# Side-chain substitutions in a minibinder for a PemK/MazF toxin

The starting design is a 74-residue minibinder that lays an N-terminal loop and two helices against its target, a Geobacillus PemK/MazF family toxin from a type II toxin-antitoxin system.

Target sequence: MNVKPGDIYDVYFGFEDQPGGKFRPVLIVEIEHNIAAAVAIKITSKGPKAPPTIHDQYRIEIQYYQEAGLTKKPWARCEKFRVFPLFVFNETNKRGTLHPDDFERVYSEYCKLRFFE

Starting binder sequence: DNIDDDGDPDEATEEDRELEREYKRILRLQERAIRRHYRRAAAANPGLSKDELIRRNRGTVRSIKAAVLRAALQ

Predicted complex (target, then binder):
Amino acid sequence: MNVKPGDIYDVYFGFEDQPGGKFRPVLIVEIEHNIAAAVAIKITSKGPKAPPTIHDQYRIEIQYYQEAGLTKKPWARCEKFRVFPLFVFNETNKRGTLHPDDFERVYSEYCKLRFFE
Amino acid sequence: DNIDDDGDPDEATEEDRELEREYKRILRLQERAIRRHYRRAAAANPGLSKDELIRRNRGTVRSIKAAVLRAALQ
Repeated sequence: MNVKPGDIYDVYFGFEDQPGGKFRPVLIVEIEHNIAAAVAIKITSKGPKAPPTIHDQYRIEIQYYQEAGLTKKPWARCEKFRVFPLFVFNETNKRGTLHPDDFERVYSEYCKLRFFE
Repeated sequence: DNIDDDGDPDEATEEDRELEREYKRILRLQERAIRRHYRRAAAANPGLSKDELIRRNRGTVRSIKAAVLRAALQ
């Protein structure tokens, strides 16, 4: 199974404020094959509030979402990046692959967060 | 449609923190080296946006990640 940046998978993601969790889409932004790990960003169908809160500061709208395998209008939460072992990603939980233009915008915002602080 | 909204707020869970700690030494070393590289690149190119710096340095950042990983695994 080849996992690559831009791929979108459903993974189990725990709730912060309560027990449990649910499956939700994440976007692969980096892969380190030598340690079998990836960095992925949380995807949500929840858009920014009006007026925006601090939780909306790094929310990037995904434009071409149907062809990426997402059924609701999605946003990438670029500050919500986490490390996952590669074994959690397989064909049964793959949604699709993000359009290159959307990936470029999300990846750039993620890099600004992680590397330019 | 099976996409769940999780609402806000989100904080890392204990499982997420444990996984991140498992890989964090290498990822932190890579992050520090990459941040240093971008600081130097920005100083050498004061007219370039962060977006342009990121785009222009993808290959170099990949090389830095590989070099840091090799050193960390020795």

Binder helix 1 crosses a nonpolar patch formed by target Ile35, Ala37 and Val83, then reaches target Phe115 and Phe116. Helix 2 also covers target Phe116 and forms salt bridges with target Lys112, Glu104 and Glu30. The loop meets a more polar area around target Lys42.

All structures and outcomes here are computed predictions; binding has not been measured. Every substitution is in the binder, and each mutant is built on the best design so far.

## D10P and L19A

Assume D10P and L19A are introduced. Is binding predicted to drop?

Result: No, it is predicted to rise, and both substitutions are carried forward. Binder Asp10 gives up a salt bridge with target Lys42 and a backbone hydrogen bond to target Lys80, while binder Leu19 loses its contact with target Pro85. Neither replacement touches the target consistently, and the binder shifts. The lost contacts do not explain the gain, and neither substitution can be credited alone.

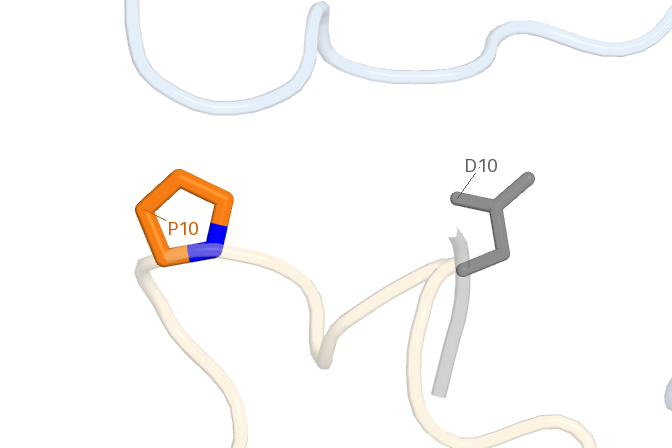
D10P, with the old binder laid onto the new pose, the old side chain gray and the new one orange; target residues, blue in close-ups, are too distant to appear here. Here and below, any dashes link polar atoms that lie close in one sampled model; the text counts only contacts that most of the models share.

## I34W and K65R

How does the I34W/K65R mutant fare against the target, compared with the best design so far?

Result: It is predicted to fare far worse. Binder Ile34 normally rests against target Phe115, and binder Lys65 pairs with target Glu30. Both replacements are bulkier and may fit poorly, but the mutant has no reliable placement from which to judge.

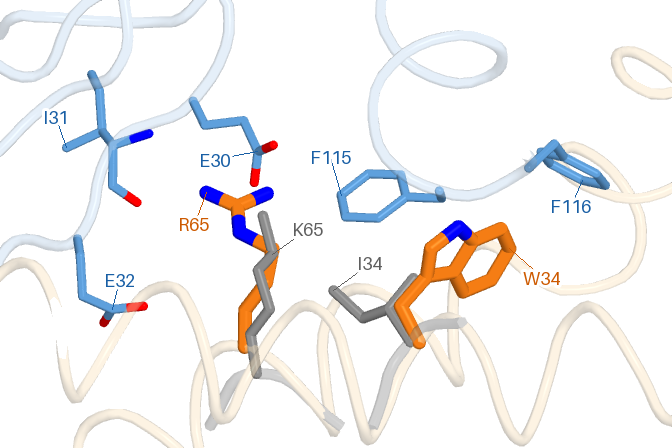
I34W and K65R laid onto the earlier pose, near target Glu30, Glu32, Phe115 and Phe116.

## E31R

Does E31R leave predicted binding better or worse than in the best design so far?

Result: Better, and it is carried forward. Binder Glu31 forms a salt bridge with target Arg114. Arg31 instead hydrogen-bonds to the backbone of target Arg114 and Glu117, while still lying against target Arg114 and Phe115. Arginine is a long hydrogen-bond donor, well suited to backbone carbonyls. That seems to outweigh both the nearby positive charge and the loss of hydrogen bonds from binder Leu27 and Arg35 to target Arg114.

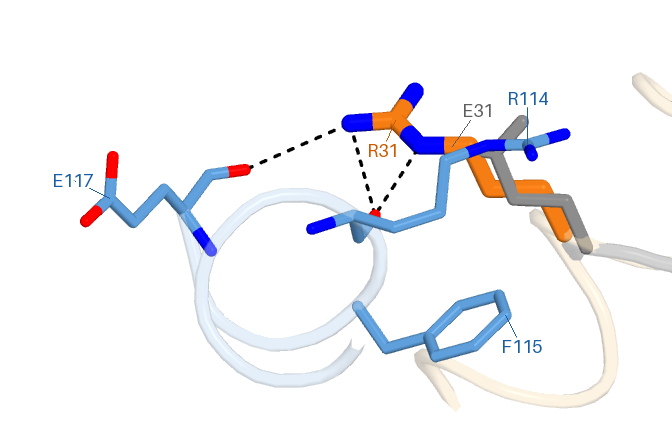
E31R beside target Arg114, Phe115 and Glu117.

## Y23I and K65Y

Suppose Y23I and K65Y are made together. Is binding expected to fall?

Result: Yes, it is expected to fall sharply. Binder Ile23 still touches target Ile35, Ala37 and Val83, though the binder moves. Binder Tyr65 replaces the salt bridge to target Glu30 with packing against target Glu30 and Glu32 and a hydrogen bond to target Arg114. The cost could come from losing the ring at 23, the charge at 65, or both.

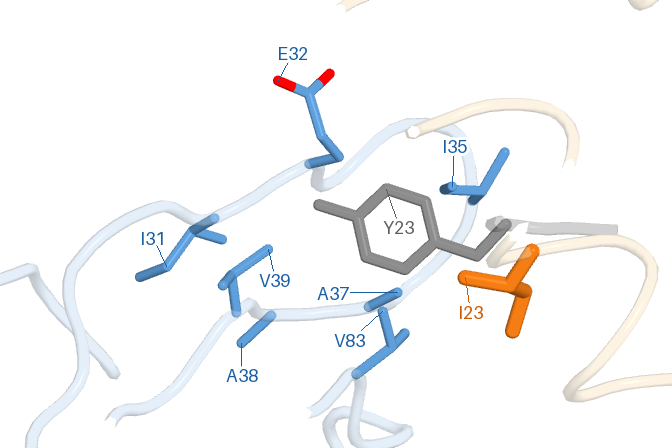
Y23I among target Ile35, Ala37, Val39 and Val83.

## D8E and Q30N

How does D8E with Q30N compare with the best design so far?

Result: It fares far worse in the prediction. Binder Asp8 has no lasting target contact at this stage, and binder Gln30 only grazes target Glu32. The mutant cannot be placed with confidence, and these sparse contacts do not explain why such conservative changes cost so much.

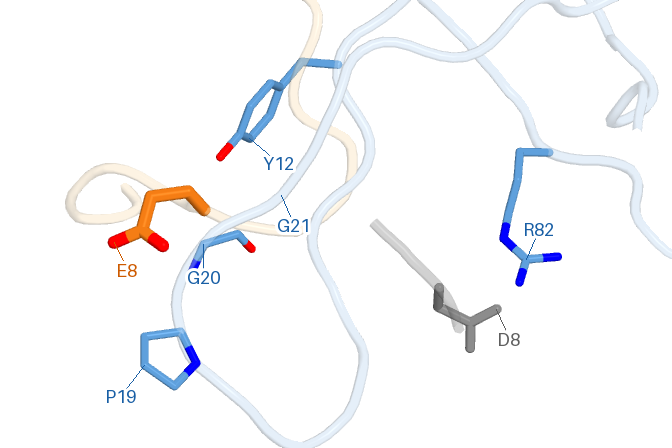
D8E laid onto the earlier pose, near target Tyr12, Pro19 and Arg82.

## Y38R

Is modelled binding better or worse with Y38R?

Result: Far worse. Binder Tyr38 lies against target Phe115 and Phe116, and with arginine no dependable binding arrangement emerges. A flexible, charged side chain is probably a poor substitute for an aromatic ring against these phenylalanines.

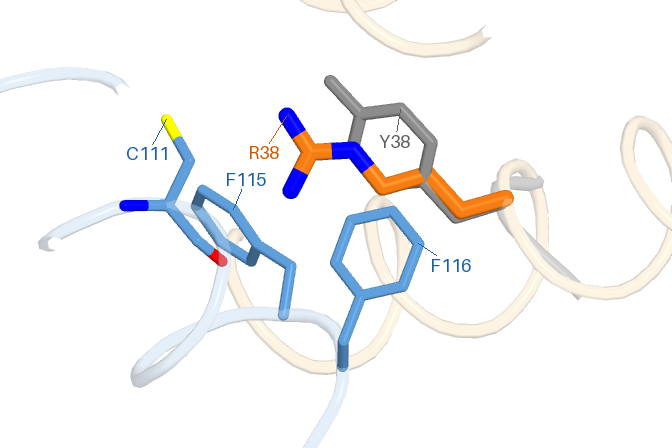
Y38R laid onto the earlier pose, beside target Cys111, Phe115 and Phe116.

## I34L

Assume I34L is introduced. Is binding predicted to drop?

Result: No, it is predicted to stay about level, so Ile34 remains. Either binder residue touches target Phe115, although the pose shifts with leucine. The position appears to accept a different branching pattern in a nonpolar side chain of the same size.

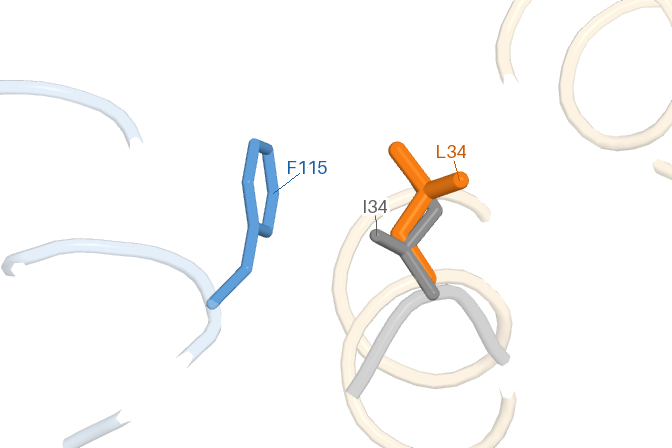
I34L next to target Phe115.

## G7Q and K65H

How does the G7Q/K65H mutant fare relative to the best design so far?

Result: Its computed binding is far worse. Binder Gln7 reaches target Phe15, where glycine has no stable contact. Binder His65 hydrogen-bonds to target Glu30 in place of lysine's salt bridge. Histidine is shorter and mostly neutral, so it may serve that carboxylate less well, but losing glycine's flexibility in the loop could also matter.

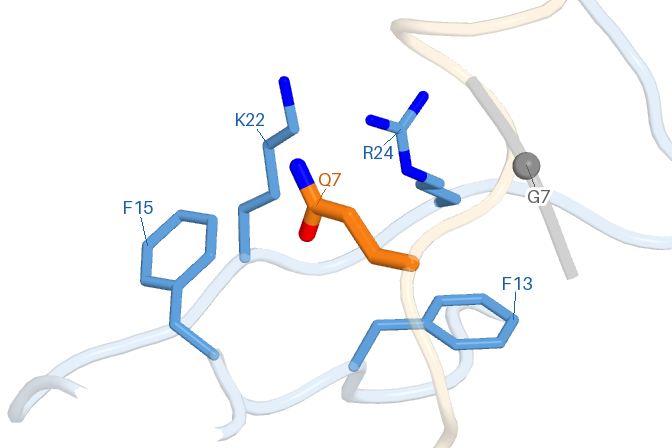
G7Q, with the old binder laid onto the new pose, near target Phe13, Phe15, Lys22 and Arg24.

## Y38S

Does Y38S make predicted binding better or worse?

Result: Far worse. The binder loses the ring that meets target Phe115 and Phe116, and its position on the target becomes uncertain. Since small, neutral serine and long, charged arginine both fare badly, the missing aromatic surface is the likely common cause.

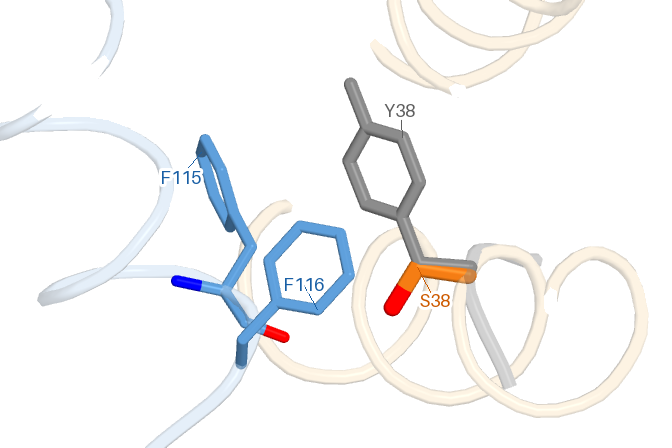
Y38S laid onto the earlier pose, beside target Phe115 and Phe116.

## Y23D

If Y23D is introduced, is binding expected to weaken?

Result: Yes, a large drop is expected. Binder Tyr23 spans target Ile35, Ala37 and Val83, whereas Asp23 reaches only target Ile35 and the binder shifts. A short, charged side chain probably covers this nonpolar patch poorly and is costly to remove from water.

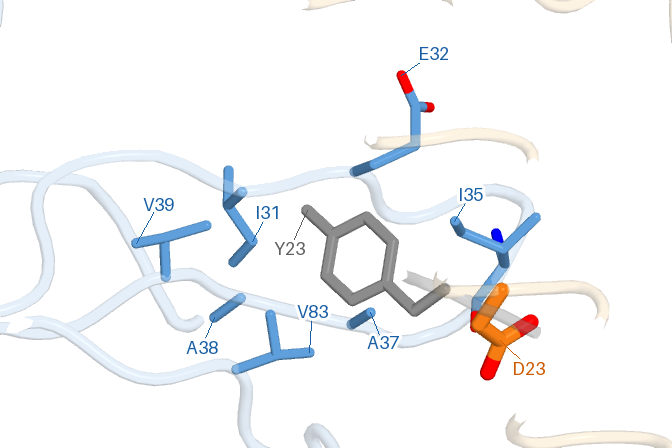
Y23D facing target Ile35, Ala37, Val39 and Val83.

## L69H

Briefly, how does L69H fare against the best design so far?

Result: It is predicted to fare worse. Binder Leu69 touches target Glu32 and Asn34, while His69 keeps only the latter. The pose changes, and binder Lys65 gains a salt bridge with target Glu32, apparently without making up the loss. Leucine may fit this edge better than a flat, polar ring.

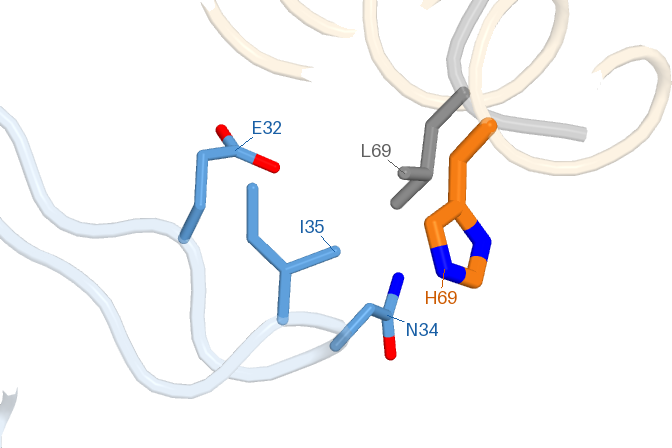
L69H near target Glu32, Asn34 and Ile35.

## I3D

Is the binder predicted to bind better or worse with I3D?

Result: Neither; predicted binding is about equal, and Ile3 stays. Binder Ile3 has no persistent contact in the best design so far. Asp3 meets target Lys46, and binder Asp4 gains salt bridges with target Lys42 and Arg77. Charge pairs at a mobile chain end may barely repay the cost of holding it still.

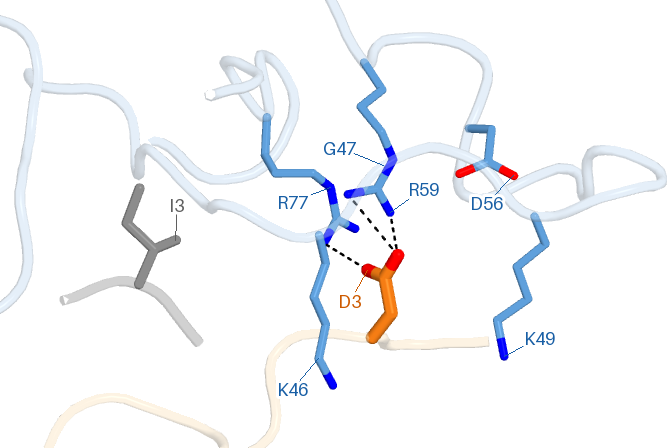
I3D, with the old binder laid onto the new pose, near target Lys46, Lys49, Arg59 and Arg77.

## L27V

Suppose L27V is introduced. Is binding predicted to drop?

Result: Yes, it is predicted to drop. Binder Leu27 sits against target Val39 and Val83, while Val27 only brushes these and target Ile35 and Arg114. Valine is also nonpolar, so its shorter reach is the likely problem, perhaps along with its weaker preference for helices.

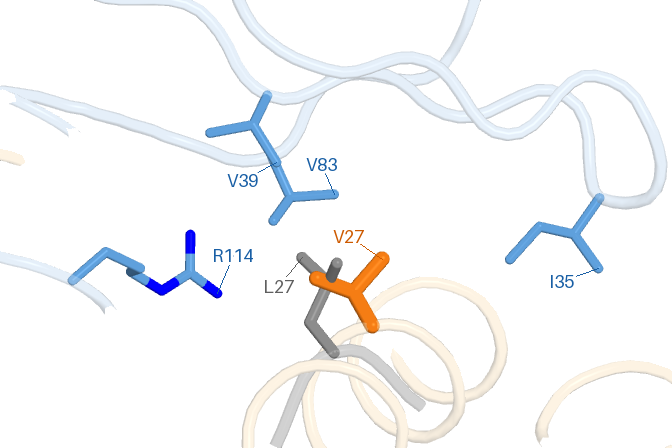
L27V among target Ile35, Val39, Val83 and Arg114.

## E20V

How does the E20V mutant compare with the best design so far?

Result: It is predicted to fare better and is carried forward. Binder Glu20 has no regular partner, whereas Val20 nestles against target Val83, Phe84 and Pro85. As the binder shifts, its Gly7 gains a backbone hydrogen bond to target Arg82, its Pro9 meets target Pro85 and Val88, and its Leu69 leaves target Asn34. The gain plausibly comes from replacing a charge with a side chain that extends the nonpolar interface.

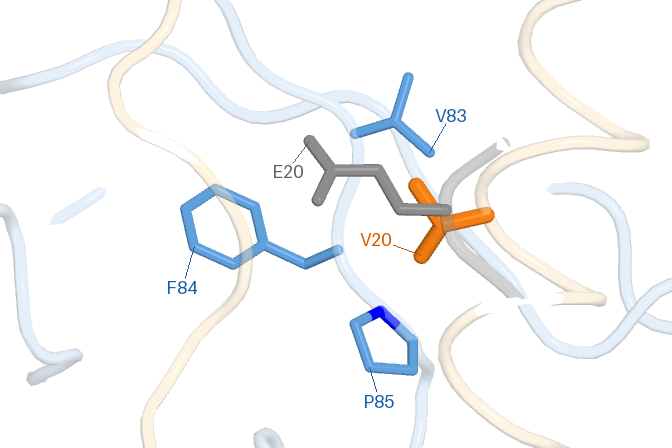
E20V against target Val83, Phe84 and Pro85.

## D51T and I54V

Do D51T and I54V together leave modelled binding better or worse?

Result: Neither; modelled binding is about equal, and the pair is not kept. At binder position 51, a salt bridge with target Lys112 becomes a hydrogen bond. Binder Val54 keeps isoleucine's contact with target Cys111 but loses target Phe116. This region seems tolerant, although opposing effects could be cancelling.

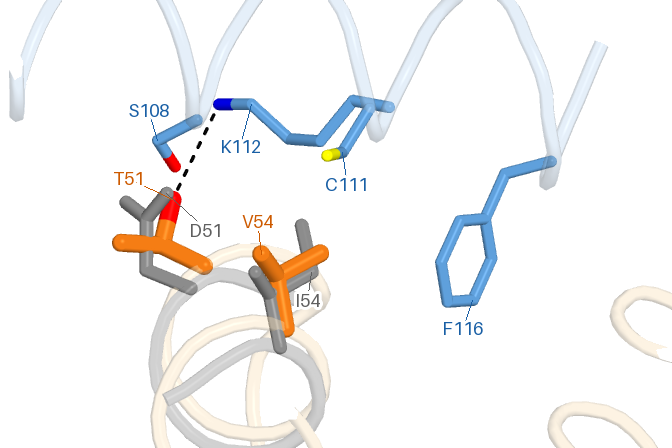
D51T and I54V near target Ser108, Cys111, Lys112 and Phe116.

## I34F and R35I

Assume I34F and R35I are introduced. Is binding expected to fall?

Result: Yes, it is expected to fall steeply. Binder Phe34 still meets target Phe115. Binder Ile35 only skims that ring and cannot make arginine's hydrogen bonds to the backbone of target Phe115 and Glu117. Binder Arg31 also loses its bond to the backbone of target Arg114. These losses may outweigh contacts gained elsewhere, though the added bulk at 34 could share the blame.

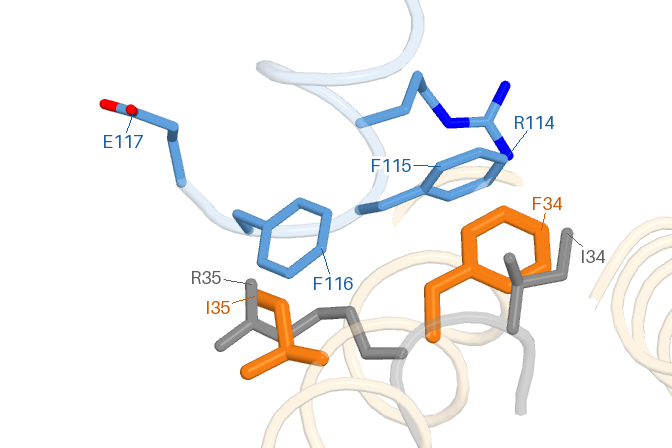
I34F and R35I beside target Arg114, Phe115, Phe116 and Glu117.

## P9L

How does P9L fare next to the best design so far?

Result: It is predicted to fare about equally, and Pro9 stays. Both binder side chains contact target Pro85 and Val88, suggesting that either nonpolar residue serves. The backbone hydrogen bond from binder Gly7 to target Arg82 disappears with no evident net cost.

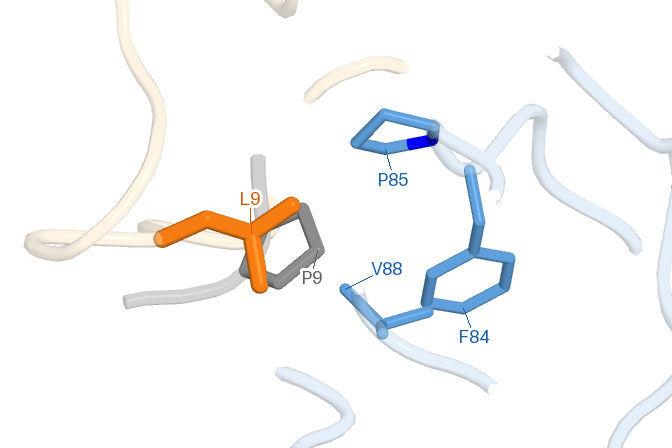
P9L near target Phe84, Pro85 and Val88.

## A12M

Does A12M leave computed binding better or worse?

Result: Neither; computed binding is about the same, and Ala12 stays. Binder Ala12 touches target Phe87. Met12 also reaches target Pro85, but binder Pro9 loses its contact there, so the longer side chain may simply take over existing packing.

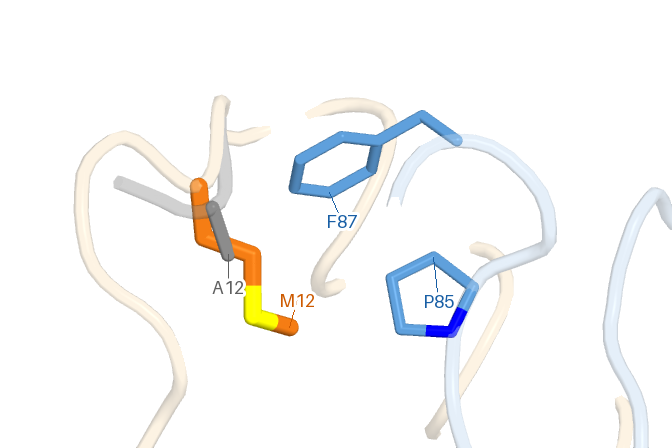
A12M beside target Pro85 and Phe87.

## The best design overall

The best design carries D10P, L19A, E20V and E31R. It is predicted to bind far better than the start, and its interface is modelled with confidence.

Final binder sequence: DNIDDDGDPPEATEEDREAVREYKRILRLQRRAIRRHYRRAAAANPGLSKDELIRRNRGTVRSIKAAVLRAALQ

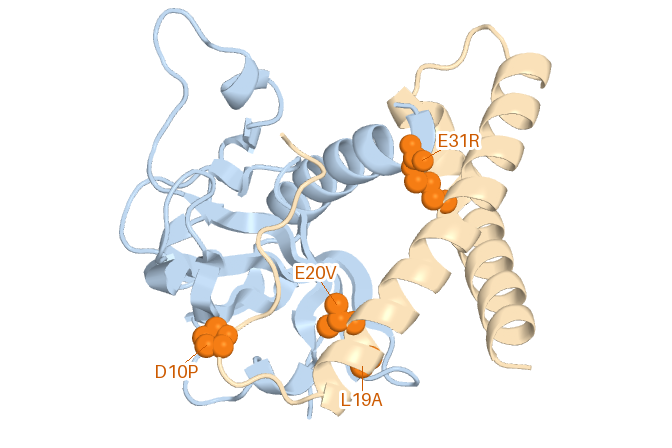
The whole final complex, with the target pale blue, the binder pale orange and the side chains changed by D10P, L19A, E20V and E31R as orange spheres.

## What this target wants from a binder

The predictions favor covering two nonpolar areas. On the surface around target Ile35, Val39, Val83 and Pro85, they favor binder Val20, a broad ring like Tyr23 and the reach of Leu27. At target Phe115 and Phe116, they favor aromatic Tyr38 on the binder, with isoleucine or leucine at 34.

Beside these areas, the predictions favor binder Arg31, which hydrogen-bonds to the target's C-terminal backbone. Binder Arg35, which does likewise, and binder Lys65, which pairs with target Glu30, also look worth keeping, though each is changed only alongside another residue. The same caution applies to the benefit of binder Pro10 and Ala19. Binder loop positions 3, 9 and 12 accept the substitutions tried without predicted gain, as does the pair at 51 and 54.

On the binder, the predictions argue against aspartate at 23, a shorter side chain at 27, removing the ring at 38 and histidine at 69. Large aromatics at 34 are suspect, though seen only in double mutants, and even the mild-looking D8E/Q30N pair is strongly disfavored.